Designing a minibinder against an ImmA/IrrE family metallo-endopeptidase

The target is an ImmA/IrrE family metallo-endopeptidase from unclassified Schaalia.

Target sequence: MKLHEVEDAIAAHGVDIIETEYVADGIWGCYMKPMRLILVRHGLTHAARTATLLHELEHVKNGDEGHQSPRAEARINRRVARTLIAPDDWAAATRAHMQPTVEGLAVELDVPVWVVVAYVESLSLFM

Starting binder sequence: MEETKEELLEKVRELMETMSPSERDFVKALLKRLKNLTPEDLIDFIEWVEALAASSFRRRRRR

Here is the predicted structure of the unmutated complex.
Amino acid sequence: MKLHEVEDAIAAHGVDIIETEYVADGIWGCYMKPMRLILVRHGLTHAARTATLLHELEHVKNGDEGHQSPRAEARINRRVARTLIAPDDWAAATRAHMQPTVEGLAVELDVPVWVVVAYVESLSLFM
Amino acid sequence: MEETKEELLEKVRELMETMSPSERDFVKALLKRLKNLTPEDLIDFIEWVEALAASSFRRRRRR
Repeated sequence: MKLHEVEDAIAAHGVDIIETEYVADGIWGCYMKPMRLILVRHGLTHAARTATLLHELEHVKNGDEGHQSPRAEARINRRVARTLIAPDDWAAATRAHMQPTVEGLAVELDVPVWVVVAYVESLSLFM
Repeated sequence: MEETKEELLEKVRELMETMSPSERDFVKALLKRLKNLTPEDLIDFIEWVEALAASSFRRRRRR
């Protein structure tokens, strides 16, 4: 999905987006259901902003409020990764490198490293 | 629920005293969007403010 498509989907749910530097360390985005608001960290790359907003859109769709369990967050991350990385693009990127690194695949696929990690996790522990 | 909306807003004001002026202004702007929220919704907001305040304190200490 492209950034504008993610932003349009968020708007279709009646949720505003505010870009701000005032978020806790290590937080790229959060969904504040009572305000119908997503905060997204200022200064993210285009790829990082897209992935972050898609993650928050999953919370919007679920109607999530407050803290979510690590398992619930991981499930959202895997769904985001499957949305951002097409299987054919993954196959091509992994074929292009003899010994691909997570960092190298992230650059090749134009996604944050955490998206590549989540994609690998989505392929099952039996791989 | 024993805590009133006003008591919860006082907690937000106390947390804001640990922040920079620009951070306080941002929290105030968010509070304006919270009109007609329940005490439960304000509790979730306080958790977010606590996380921001903690990060602000760490950044000052690193300097």

Everything said here about structures and binding comes from computational prediction, and none of it has been measured.

What happens with L52Q, which puts glutamine in place of a leucine that lies in the binder's third helix and rests against the target's Y22 and V23? The modelled interaction gets much weaker, and the binder can no longer be placed reliably on the target. A polar amide is probably a poor partner for an aromatic ring and a valine. The baseline, meaning the best design so far, remains the starting sequence.

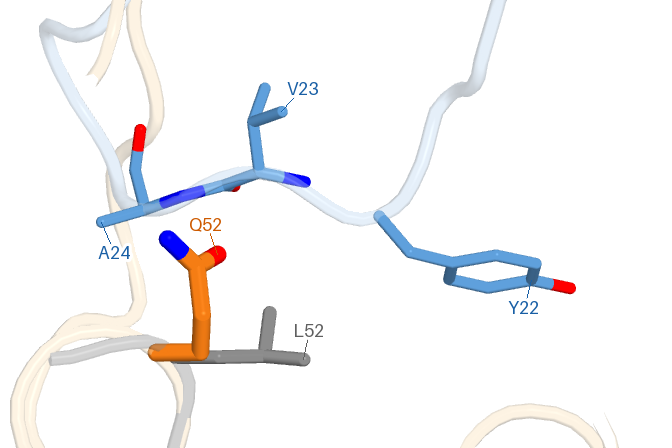
L52Q is laid onto the earlier design's pose, with the old side chain in gray, the new one in orange and the target's Y22, V23 and A24 in blue. In every panel, a dashed line is a polar contact in that particular model; the text goes by what most predictions agree on, which may be fewer bonds.

How does the binder fare with L34M, a mutation in the loop after its second helix, where the leucine touches the target's M35? The modelled interaction gets stronger, and this variant becomes the baseline. The new methionine still touches M35. Elsewhere, binder L30 gains contact with target M32, while binder F26 loses target I18 and binder L37 loses target P34. The flexible, unbranched side chain may let the neighbouring nonpolar surfaces settle together more comfortably.

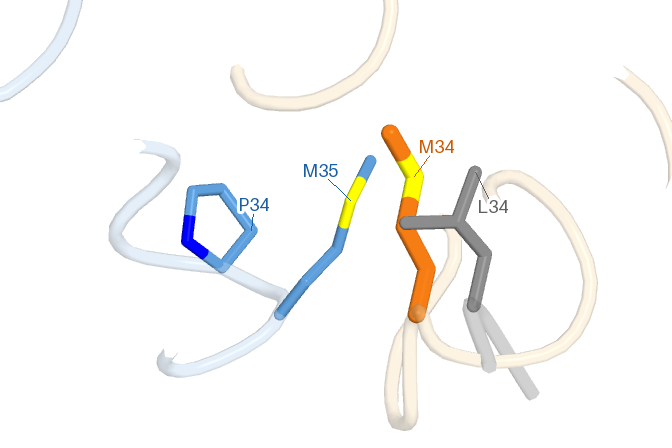
The binder's L34M mutation is shown with the target's P34 and M35.

What does V27H do, given that this valine in the binder's second helix has no lasting contact with the target? It makes the modelled interaction much weaker and is dropped. The histidine has no lasting contact either, but other residues shift: binder L30 and F45 lose target M32, binder D44 loses target G66, and binder W48 picks up target C30. A larger, polar ring may disturb the packing between the binder's own helices, which holds the interface residues in position.

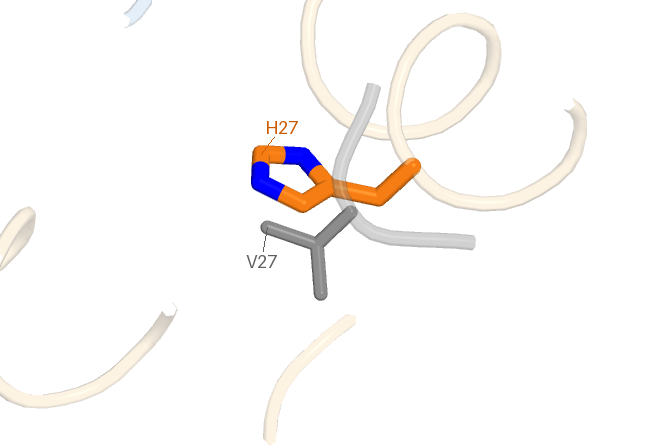
The binder's V27H mutation is shown, with no target residue near enough to draw.

What follows from F26Y, which adds a hydroxyl to a ring in the binder's second helix that sits against the target's T20, Y22 and L39? The result is a far weaker modelled interaction, so phenylalanine stays. Tyrosine keeps the same neighbours and even forms a hydrogen bond to T20, so the contacts alone do not explain the loss. Possibly that bond cannot repay the cost of crowding a hydroxyl into the site and taking it out of water.

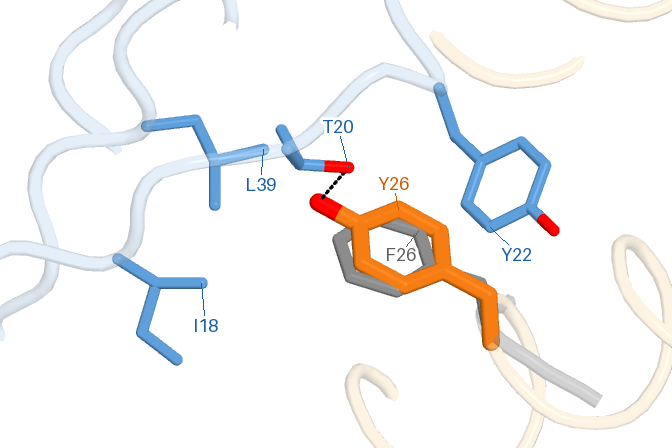
The binder's F26Y mutation appears among the target's I18, T20, Y22 and L39.

And S22T, at a serine in the binder's second helix that is hydrogen-bonded to the target's Y22? The modelled interaction is essentially unchanged, and the baseline keeps serine. Threonine also carries a hydroxyl and bonds to the same tyrosine, while its extra methyl group seems to add nothing.

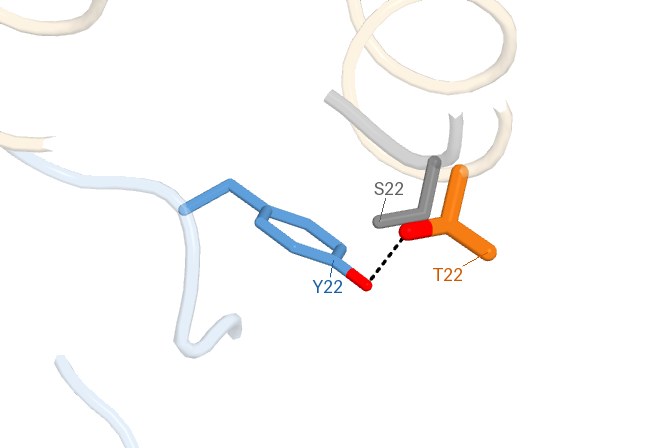
The binder's S22T mutation is drawn beside the target's Y22.

What is the effect of E47A, which shortens a glutamate in the binder's third helix that only grazes the target's H67? The modelled interaction holds about level, and the mutation is not carried forward. Alanine makes no steady contact with the target, which suggests that the glutamate's brush with H67 is worth little.

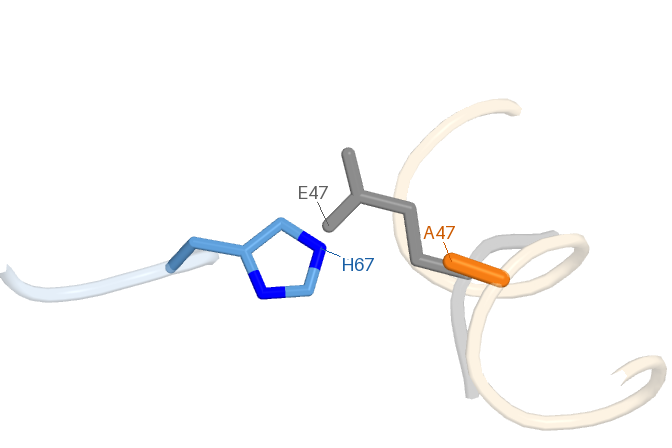
The binder's E47A mutation is shown near the target's H67.

How does W48R turn out, with arginine replacing a tryptophan in the binder's third helix that lies on the target's M32 and L39? The modelled interaction weakens sharply, and tryptophan is retained. Arginine still touches M32 and makes a hydrogen bond to the backbone of target Y31, but it loses L39. A slender, charged side chain probably cannot cover this nonpolar patch as the broad indole ring does.

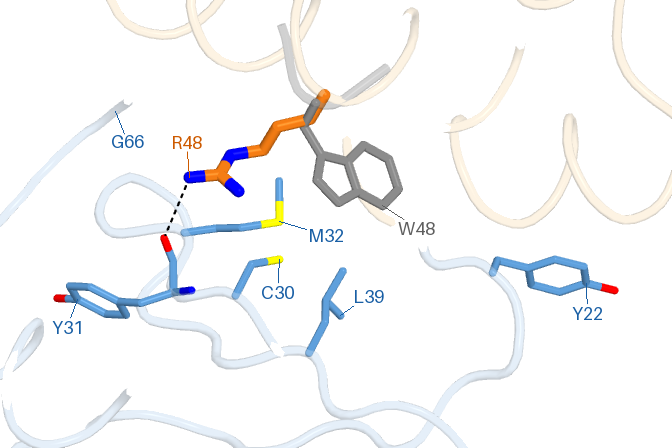
The binder's W48R mutation is shown with the target's Y22, C30, Y31, M32, L39 and G66.

What comes of R62K, near the end of the binder's third helix, where the arginine has no steady target partner? This trial leaves the modelled interaction about where it was, and the baseline stands. Lysine finds no steady partner either. Exchanging one positive side chain for another outside the main contact area presumably alters little that the target encounters.

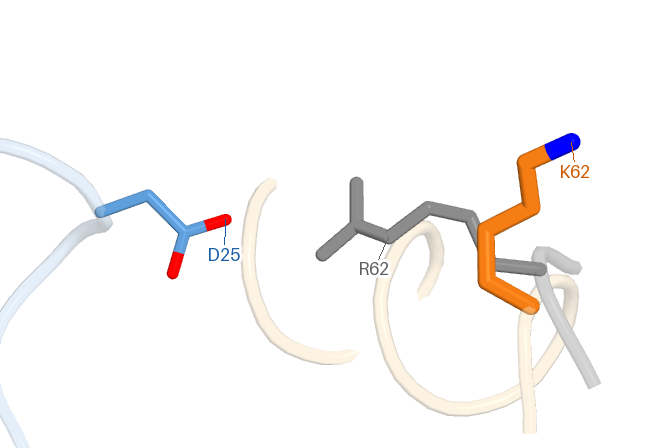
The binder's R62K mutation is drawn with the target's D25.

What about A29M, which lengthens an alanine in the binder's second helix that makes no regular contact with the target? A stronger modelled interaction results, and A29M joins L34M in the baseline. The methionine reaches the target's I18. Binder K35 also gains a backbone-to-backbone hydrogen bond with target P34, while binder L30 loses touch with target M35. The likely benefit is that a long nonpolar side chain covers a hydrophobic spot beyond alanine's reach, though the new backbone bond may contribute.

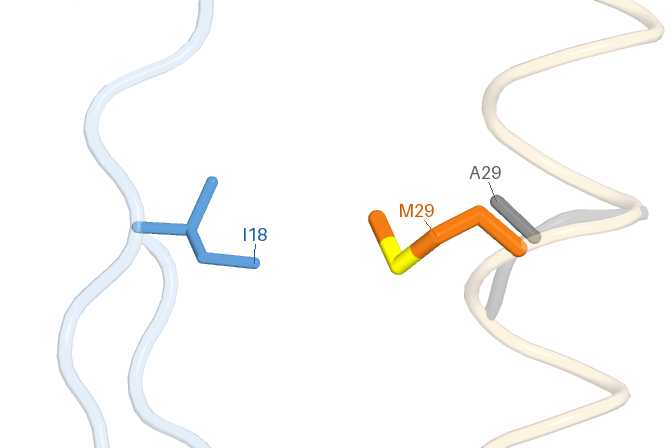
The binder's A29M mutation appears next to the target's I18.

How does the design respond to L30V, which shortens a leucine in the binder's second helix that contacts the target's M32 and L39? There is no real change in the modelled interaction, so leucine stays. On the target, valine keeps M32 and trades L39 for M35 and L37. Binder F26 regains target I18, and the backbone bond between binder K35 and target P34 disappears. These gains and losses may roughly cancel.

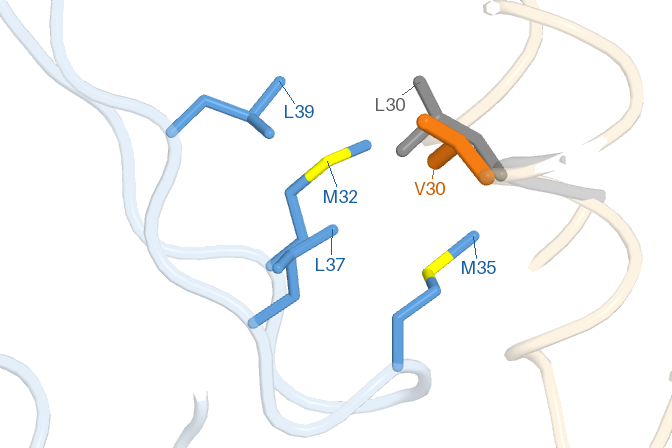
The binder's L30V mutation is shown among the target's M32, M35, L37 and L39.

What if the same binder leucine, lying against the target's M32 and L39, becomes tyrosine in L30Y? The modelled interaction becomes far weaker, and the mutation is set aside. No dependable bound arrangement emerges, so the new contacts are unknown. Since valine is tolerated here, the site plausibly accepts modest aliphatic side chains but cannot accommodate a large ring with a polar tip.

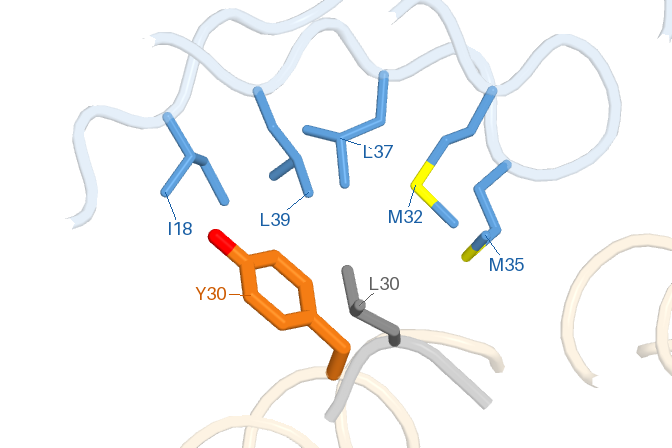
The binder's L30Y mutation is drawn with the target's I18, M32, M35, L37 and L39.

Where does L52E lead, placing a negative charge where the leucine of the binder's third helix meets the target's Y22 and V23? It leads to a much weaker modelled interaction, and the baseline keeps leucine. The binder shifts on the target, and glutamate only skims Y22, V23 and A24. Binder S55 also loses its contacts with target A24 and D25, including its hydrogen bond to the D25 backbone. Together with L52Q, this suggests that a nonpolar side chain is needed to anchor this stretch of helix.

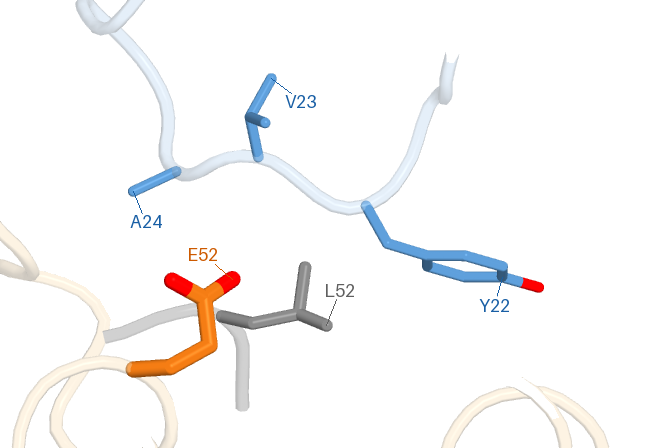
The binder's L52E mutation is shown beside the target's Y22, V23 and A24.

What does R59K bring, at an arginine in the binder's third helix that forms a salt bridge with the target's D25 and sits near the target's similarly charged R41? The modelled interaction stays about the same, and arginine is kept. Lysine makes only glancing contact with D25, and binder S55 no longer nestles against that aspartate. The salt bridge may be worth little, or its loss may be offset by less repulsion from R41.

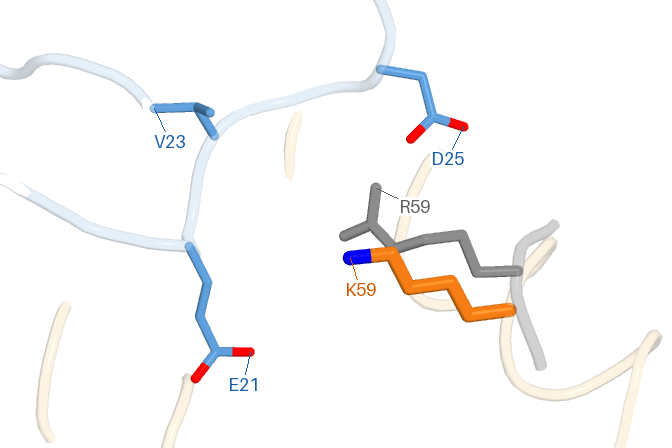
The binder's R59K mutation appears with the target's E21, V23 and D25.

How does M16L play out in the binder's first helix, where the methionine has no sustained contact with the target? Little changes in the modelled interaction, and the mutation is not adopted. Leucine likewise stays off the target, although binder R33 stops leaning on target L37. One nonpolar residue probably stands in adequately for the other within the binder's fold.

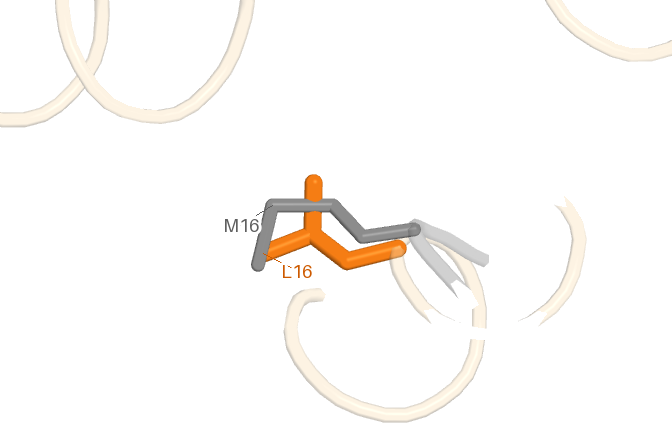
The binder's M16L mutation is shown, with no target residue within drawing distance.

What happens when A51E puts glutamate in place of an alanine in the binder's third helix that lightly brushes the target's A24? The modelled interaction is neither clearly stronger nor weaker, so alanine remains. Glutamate has the same faint contact with A24. Its charge can probably stay in water here, which would explain the contrast with glutamate at the binder's neighbouring position 52.

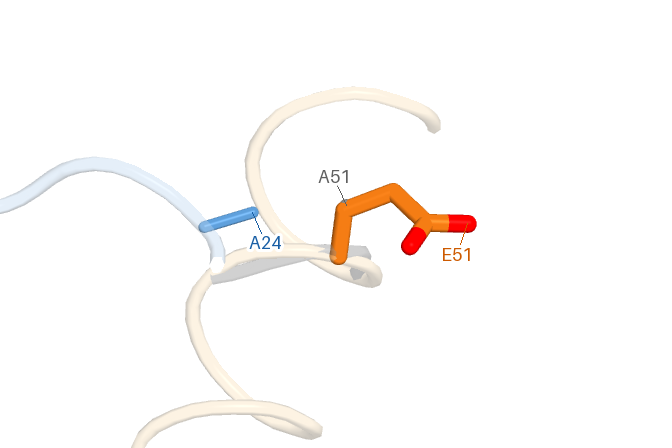
The binder's A51E mutation is drawn near the target's A24.

What is the result of S22L, which removes the hydroxyl from the binder serine that is hydrogen-bonded to the target's Y22? The modelled interaction comes out much the same, and the baseline is unaltered. Leucine loses the bond and hardly reaches the tyrosine. With both threonine and leucine tolerated, this hydrogen bond appears dispensable.

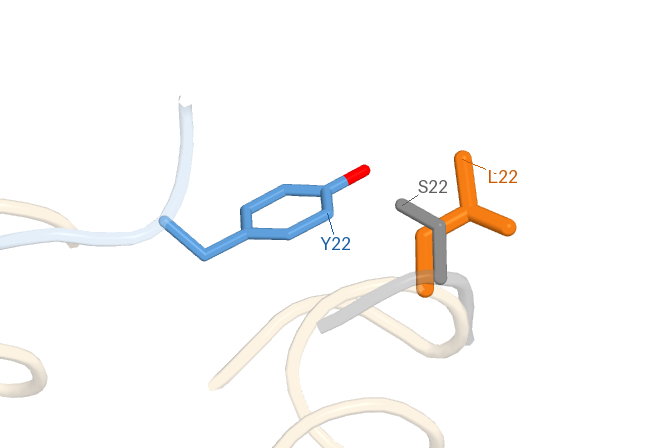
The binder's S22L mutation is shown alongside the target's Y22.

How does F26M compare, swapping in a flexible chain for the binder's aromatic ring that rests on the target's T20, Y22 and L39? The modelled interaction gets weaker, and phenylalanine is kept. Methionine touches the same residues, while binder S22 goes from hydrogen bonding with target Y22 to simply lying against it. Taken with F26Y, this points to a site that prefers a flat, rigid, wholly nonpolar side chain.

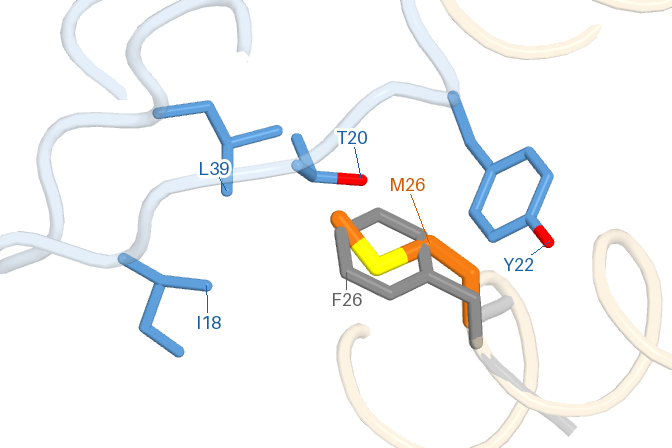
The binder's F26M mutation appears among the target's I18, T20, Y22 and L39.

What does E47Q do by neutralizing a glutamate in the binder's third helix that has no steady target contact in the current baseline? The modelled interaction shows no appreciable change, and glutamate stays. Glutamine forms no steady contact either. As with E47A, the charge at this position seems to matter little.

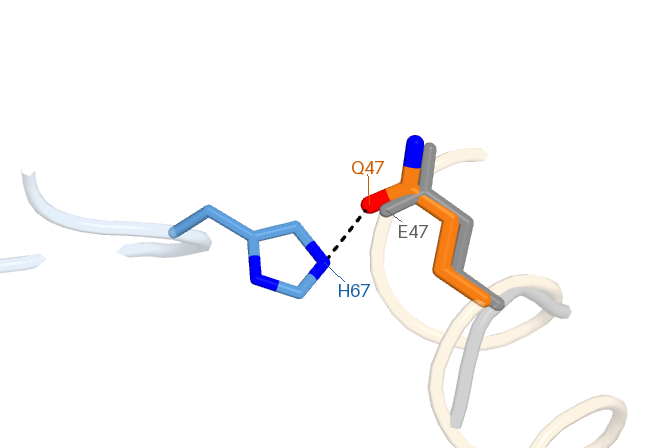
The binder's E47Q mutation is drawn with the target's H67.

The best design overall carries L34M and A29M. Its modelled interaction is stronger than that of the starting binder, and its interface is predicted with confidence.

Final binder sequence: MEETKEELLEKVRELMETMSPSERDFVKMLLKRMKNLTPEDLIDFIEWVEALAASSFRRRRRR

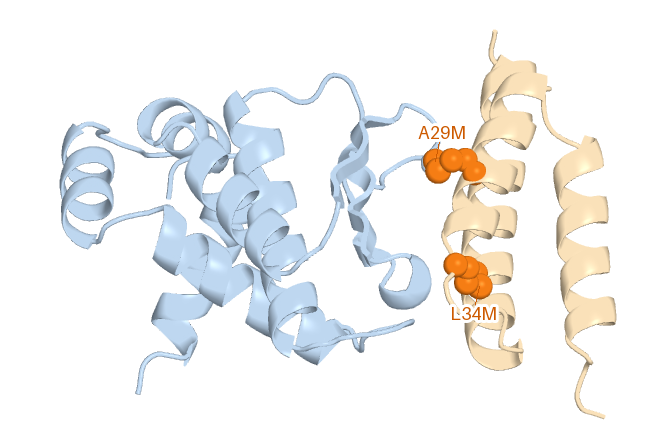
The whole final complex is shown with the target in pale blue, the binder in pale orange and the side chains that differ from the start as orange spheres.

What, then, does this target want from a binder? The predictions favor well-fitted nonpolar side chains over the target's strand residues I18, T20, M32 and L39 and its loop residues Y22, V23 and M35. On the binder, that means phenylalanine at 26, tryptophan at 48, leucine at 52 and a modest aliphatic residue, leucine or valine, at 30. They also favor methionine at 29, reaching target I18, and at 34, against target M35.

The polar edge of the interface looks more forgiving. The substitutions tried at binder positions 22, 47, 51, 59 and 62 leave predicted binding about the same, even when a hydrogen bond or salt bridge is lost. What the predictions disfavor is a polar or charged replacement at binder position 48 or 52, tyrosine at 26 or 30, and, less severely, methionine at 26. They also argue against histidine at 27, where valine seems to support the interface from within the binder.